User: The target is a DUF98 domain-containing protein from Planctomycetota.

Target sequence: MVGQFDFSSGTSESDVMGQMTSSGDSRVEIRELIDQFYHSPAEHSDLGEFEKQTTVPAPFDTLLDHNAHMTVTVESHHGQSVGVEVHRCRQHENWYSREITLVTSESKKVVQYGIVRLDTMALADEVWRRIESQQTPLGRVLIEHNVLREVQLLGLWKVHAGPSLAALMKCSVGDVTYGRTALIYCDSKPAIELLEIVAPESSLGAPPPGASPLGATS

Starting minibinder sequence: NRRNRMTAEDLLRTARFGLRTPMPAIERAIFLAQFDIRLAELDVEAEDPGTLRALAEAYSRLRAQQ

Here is the predicted structure of the unmutated complex.
Amino acid sequence: MVGQFDFSSGTSESDVMGQMTSSGDSRVEIRELIDQFYHSPAEHSDLGEFEKQTTVPAPFDTLLDHNAHMTVTVESHHGQSVGVEVHRCRQHENWYSREITLVTSESKKVVQYGIVRLDTMALADEVWRRIESQQTPLGRVLIEHNVLREVQLLGLWKVHAGPSLAALMKCSVGDVTYGRTALIYCDSKPAIELLEIVAPESSLGAPPPGASPLGATS
Amino acid sequence: NRRNRMTAEDLLRTARFGLRTPMPAIERAIFLAQFDIRLAELDVEAEDPGTLRALAEAYSRLRAQQ
């Protein structure tokens, strides 16, 4: 099965030395992340249709176009903490993958979807055990264990939600939202590959007064 | 491979990431605290002197940022 990439990603400018992006299998390819849980082209469409972007519009740029952890960014945007809900996970050899949503603690809104793929050998045993427990968001585990982190934004994506994403994000099939692919280096080792999709604009926050969509407040 | 200690080259690369990456103030504070922990663990006797000089320069700039 050959992945169908529409990447013009040959444009690597300002890559100082290129050392951080040339480590073997440390590059993040969106199809390989999606393949963790969606195993065919038809199943790919169940998650959504993805179009690589150079930029994304407000407010998605503030949420996605940065080199910081999503948990911190999403909590700041929504003004409350988030918890993780793990929907599926798998492990094959030293690779662990999970499909998650982040849910706000007070309002109980689903604010982010994610696919995480990590190399369990790149993490200290106690860090891995905390992540495996599914009790704490991954970014918070890394902070609490003093892992020196580098977050590298690798791509921005426009997303047309498929049935599975819509069900998980509690939005409508065909809703437009945005996501990113990223890689986390833990103590300088490429460790954690991410696909992160934020809730559609209709779900991100209260619209301006007088711009209510249907059923805006229930 | 219980825990891989960062080399001077690792820390230099990470310092350069910190110099070029805007961060919210709290994330920057956490990053610097964690950097200092890893820097304190560095076995300077095992490292290349040129790399150590570059690291010292990058670290000085990193600490000088707001």

All structures and outcomes here are model predictions, untested by experiment.

Does R to K at binder position 38 improve complementarity with the target?

Advisor: Yes, predicted binding improves. In helix 2, K38 keeps arginine's hydrogen bond to the target's N146 backbone, contact with L148 and salt bridge to D187. Binder E27 also gains contact with target H69. The smaller cationic group may fit better, and this candidate becomes the parent sequence.

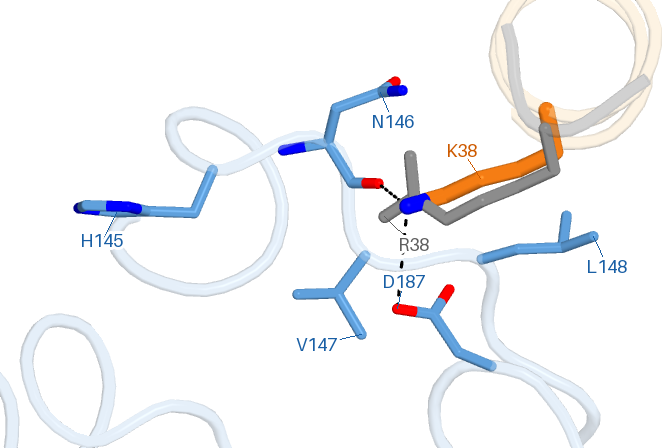
R to K at position 38 near target N146, L148 and D187, with the old side chain gray, the new orange and target residues blue. Dashes in these pictures mark polar contacts in a single prediction; the text goes by what most predictions agree on, which may be fewer bonds.

User: Does the candidate with R to H at position 3 and P to K at position 22 outperform the parent sequence?

Advisor: Yes, it is predicted to outperform. Neither loop position had a steady contact before. Now H3 rests against target A124 and hydrogen-bonds to K189, while K22 grazes target H66, N67 and A216 in a shifted pose. Both substitutions carry forward, their contributions unresolved.

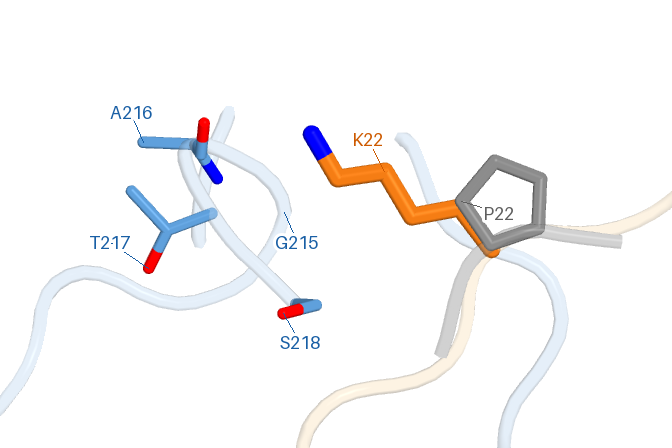
P to K at position 22 near target A216 and T217, with the old binder overlaid on the new pose.

User: How does binding shift, if at all, with Q to V at position 34?

Advisor: Predicted binding shifts sharply downward. Valine in helix 2 still contacts target N146 and L148, but cannot make glutamine's hydrogen bond to the I143 backbone, and the binder sits differently. That bond may help position the helix.

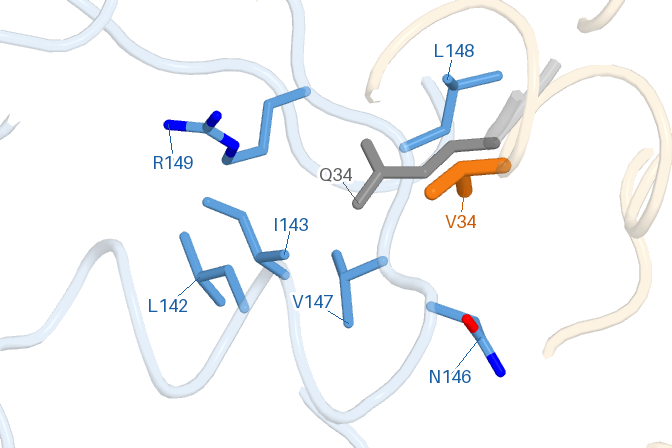
Q to V at position 34 near target I143, N146 and L148.

User: With R to K at position 2 and F to W at position 17, does the candidate bind more tightly?

Advisor: No, about as tightly in the model, so the parent sequence stays. Loop position 2 loses its salt bridge to target D125. In helix 1, W17 keeps phenylalanine's contacts with target E150 and V151 but loses N67. Binder T21 and E27 also lose contacts as the pose shifts, leaving the even outcome unexplained.

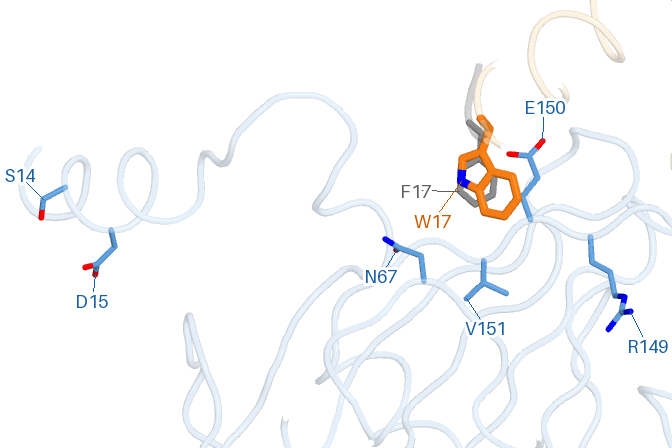
F to W at position 17 near target N67, E150 and V151.

User: Explain whether R to K at position 2 with D to P at position 10 gains or loses affinity.

Advisor: It loses much of its predicted affinity, and no reliable pose emerges. In the parent sequence, R2 pairs with target D125 and D10 lies against target S188. Since K2 was tolerated in the previous candidate, proline distorting helix 1 is the likelier cause.

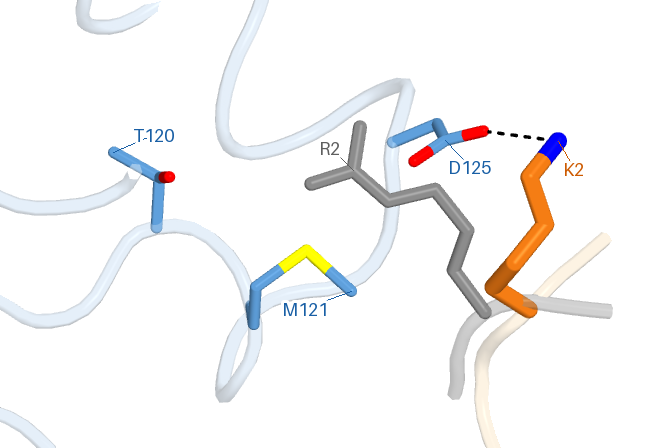
R to K at position 2 near target M121 and D125.

User: Do R to T at position 13 and Q to W at position 34 improve complementarity?

Advisor: No, predicted binding worsens greatly, and the binder cannot be placed with confidence. R13 in helix 1 had a salt bridge to target E150 and a hydrogen bond to S188, while Q34 bonded to the target's I143 backbone. Threonine may be too short or tryptophan too bulky.

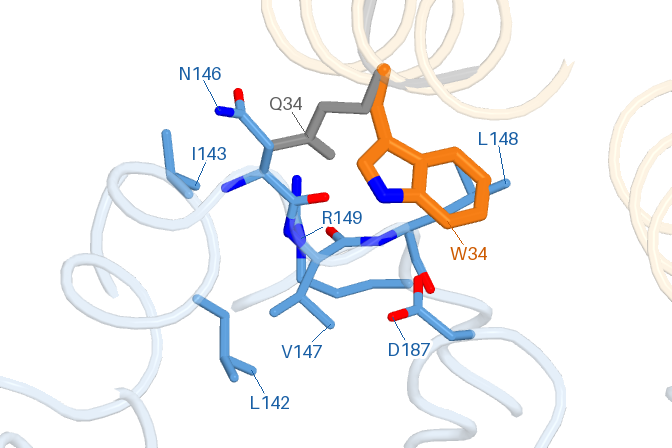
Q to W at position 34, overlaid on the earlier pose near target I143, N146 and L148.

User: Does Q to H at position 34 outperform the parent sequence?

Advisor: Yes, it outperforms in the predictions and is kept. Histidine retains glutamine's contacts, packs against target I143 and adds a hydrogen bond to the V147 backbone. As the pose adjusts, binder R13 also reaches the target's S188 backbone. A compact polar ring seems well suited to the exposed backbone around position 34.

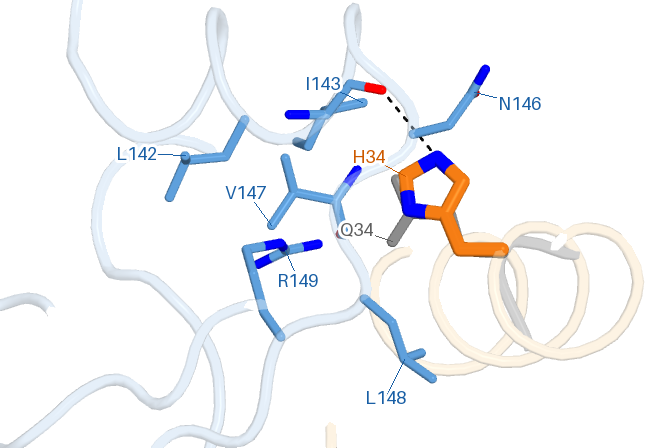
Q to H at position 34 near target I143, N146 and V147.

User: Can you tell me how binding shifts with D to E at position 10?

Advisor: It shifts downward in the model, so D10 stays. Glutamate still touches target S188, but the pose moves and a backbone hydrogen bond with that residue disappears, which may be the cost in this setting.

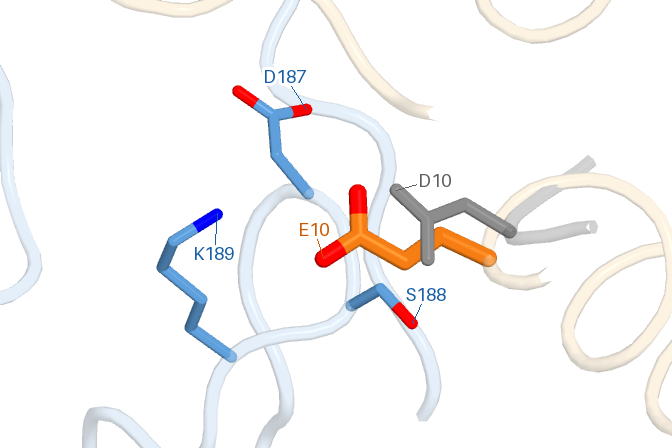
D to E at position 10 near target D187, S188 and K189.

User: Does R to Y at position 13 make the binder hold more tightly?

Advisor: No, it is predicted to hold far less tightly, with no dependable pose. Arginine supplied a salt bridge to target E150 and hydrogen bonds to S188. A rigid, neutral ring probably cannot reproduce that arrangement.

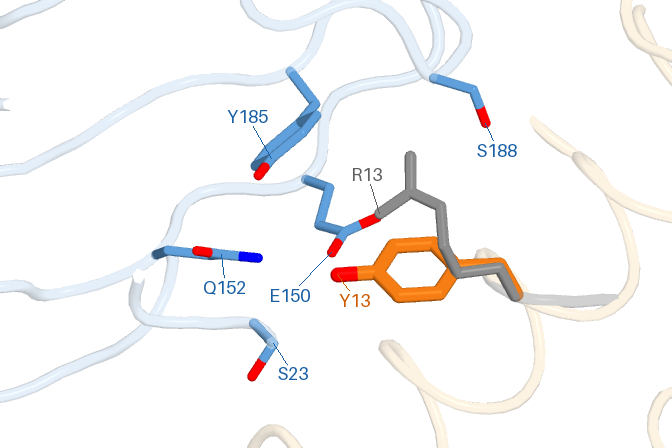
R to Y at position 13, overlaid on the earlier pose near target E150, Y185 and S188.

User: Explain whether R to E at position 13 with F to E at position 35 gains or loses affinity.

Advisor: Computed affinity falls steeply, leaving the placement uncertain. E13 would bring negative charge toward target E150, arginine's former partner. In helix 2, E35 replaces a hydrophobic ring lying against target L148. Either could be responsible.

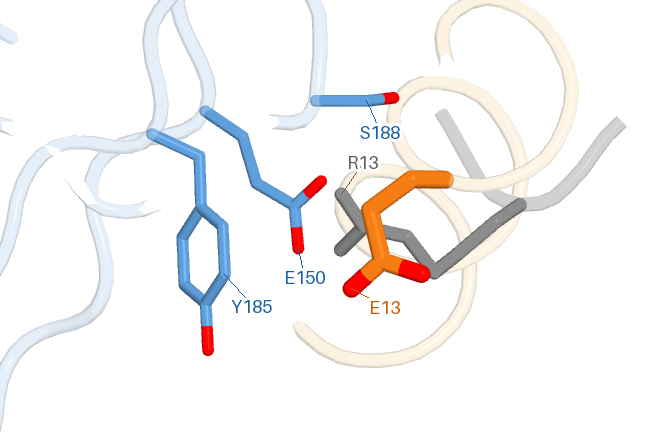
R to E at position 13, overlaid on the earlier pose near target E150 and S188.

User: Do N to R at position 4 and T to A at position 21 improve the interface fit?

Advisor: Yes, modelled binding improves, and both loop substitutions are kept. N4 brushed target A124 and D187, whereas R4 brushes D187 and K189. A21 contacts target N67, as threonine did. In the shifted pose, binder K22 settles against target H66 and makes a backbone hydrogen bond with N67, perhaps outweighing binder R13's lost bond to the S188 backbone.

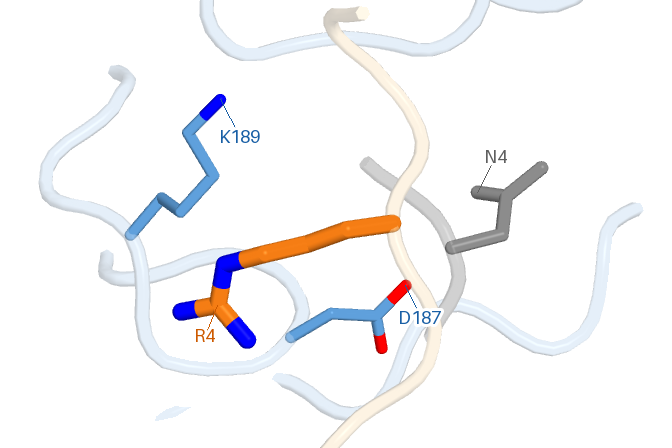
N to R at position 4 near target D187 and K189, with the old binder overlaid on the new pose.

User: Does the candidate with D to G at position 10 and I to T at position 30 outperform the parent sequence?

Advisor: No, it is predicted to underperform badly, without a convincing pose. D10 contacted target S188, and I30 in helix 2 met target I143. Glycine may loosen helix 1, while threonine offers less hydrophobic surface; their effects are not separated.

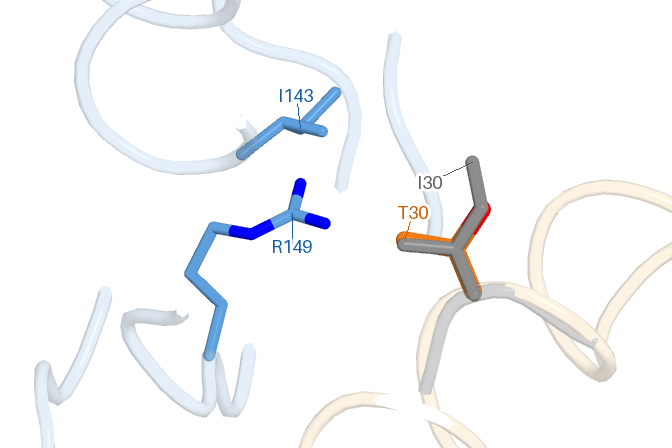
I to T at position 30, overlaid on the earlier pose near target I143 and R149.

User: How does binding shift with E to Q at position 27 and F to A at position 35?

Advisor: Predicted binding shifts far downward, and the docking becomes uncertain. In helix 2, E27 lay against target A68 and V72, and F35 against target L148. Removing the ring could leave a gap, while neutralizing E27 could weaken attraction to nearby target R149.

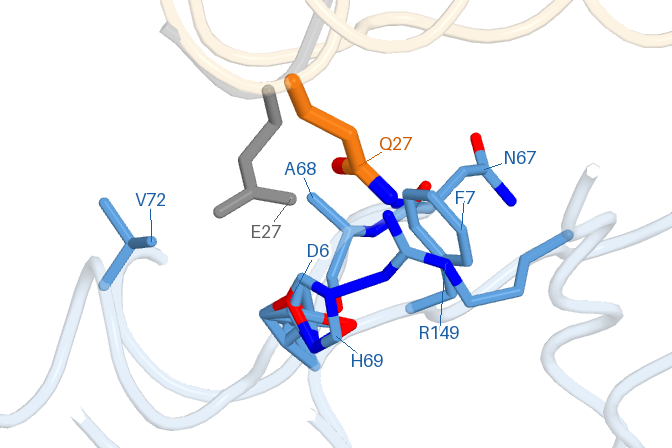
E to Q at position 27, overlaid on the earlier pose near target A68, V72 and R149.

User: Does the candidate with F to D at position 17 bind more tightly?

Advisor: No, much less tightly in the model, which finds no trustworthy pose. Phenylalanine packed against target N67, E150 and V151. Aspartate likely gives up that packing and repels E150.

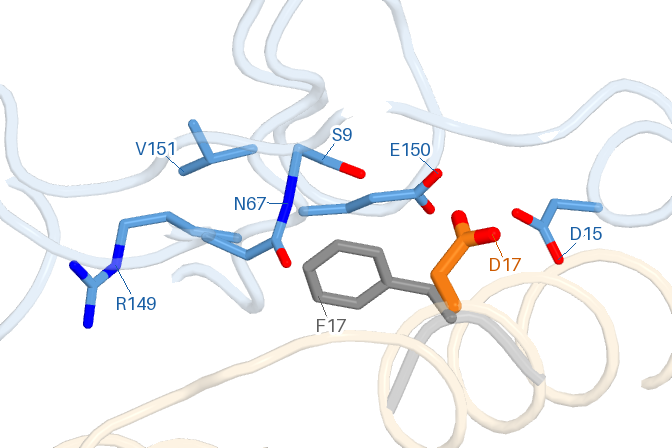
F to D at position 17, overlaid on the earlier pose near target N67, E150 and V151.

User: Explain whether H to R at position 3 with D to E at position 10 gains or loses affinity.

Advisor: It gains predicted affinity and becomes the parent sequence. H3 had no steady contact by this stage, whereas R3 grazes target A124. E10 keeps aspartate's contact with target S188. The pose shifts, and binder N1 now meets target A124 and forms backbone hydrogen bonds with D125. Since E10 alone was unfavorable earlier, the gain may depend on R3 or on the intervening loop substitutions.

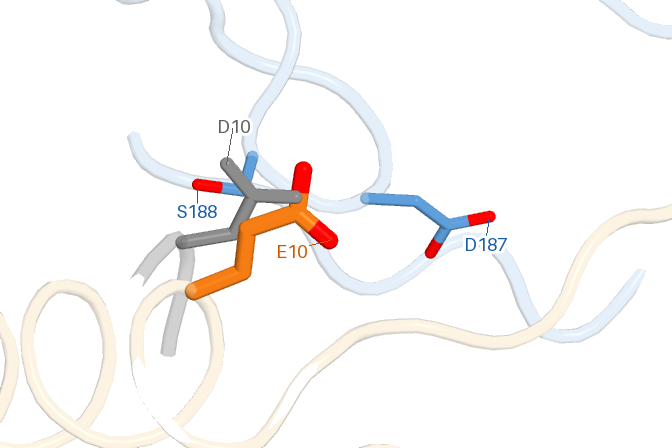
D to E at position 10 near target D187 and S188.

User: Do F to Y at position 17 and K to T at position 38 improve complementarity?

Advisor: No, predicted binding worsens severely, with no well-defined pose. Threonine cannot keep lysine's salt bridge to target D187 and may not reach the N146 backbone. Tyrosine adds a hydroxyl where phenylalanine met target N67, E150 and V151. Either may contribute.

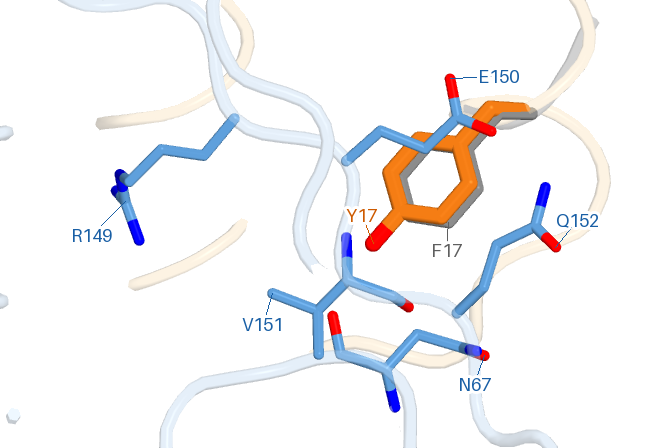
F to Y at position 17, overlaid on the earlier pose near target N67, E150 and V151.

User: Which candidate is best overall, and what does this target want from a binder?

Advisor: The candidate that introduces R3 and E10 together ranks highest, with far better predicted binding than the start. It differs from the starting sequence at R4, E10, A21, K22, H34 and K38.

Its sequence is: NRRRRMTAEELLRTARFGLRAKMPAIERAIFLAHFDIKLAELDVEAEDPGTLRALAEAYSRLRAQQ

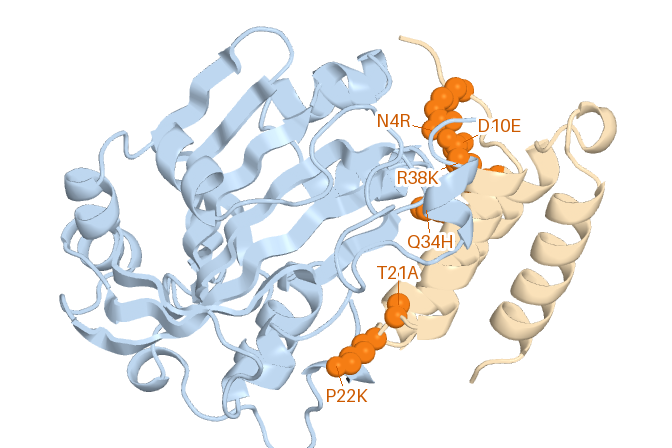
The final complex, with the target pale blue, the binder pale orange and side chains that differ from the start as orange spheres.

The predictions favor hydrophobic packing around target L148, supplied by binder M6, F31 and F35, with binder I30 against target I143. Beside this patch, they favor histidine at position 34 for hydrogen bonds to the target's I143 and V147 backbone, and lysine at 38 to reach target N146 and D187.

On helix 1, they favor arginine at 13 near target S188 and an aromatic ring, as in phenylalanine, at 17 against target E150 and V151. At the edges, binder E27 pairs with target R149, while binder N1 and K22 make backbone hydrogen bonds with target D125 and N67, respectively.

They disfavor valine at 34, tyrosine at 13 and aspartate at 17. With less certainty, because these substitutions come in pairs, they also argue against proline or glycine at 10, losing hydrophobic bulk at 30 or 35, and removing the positive charge at 38.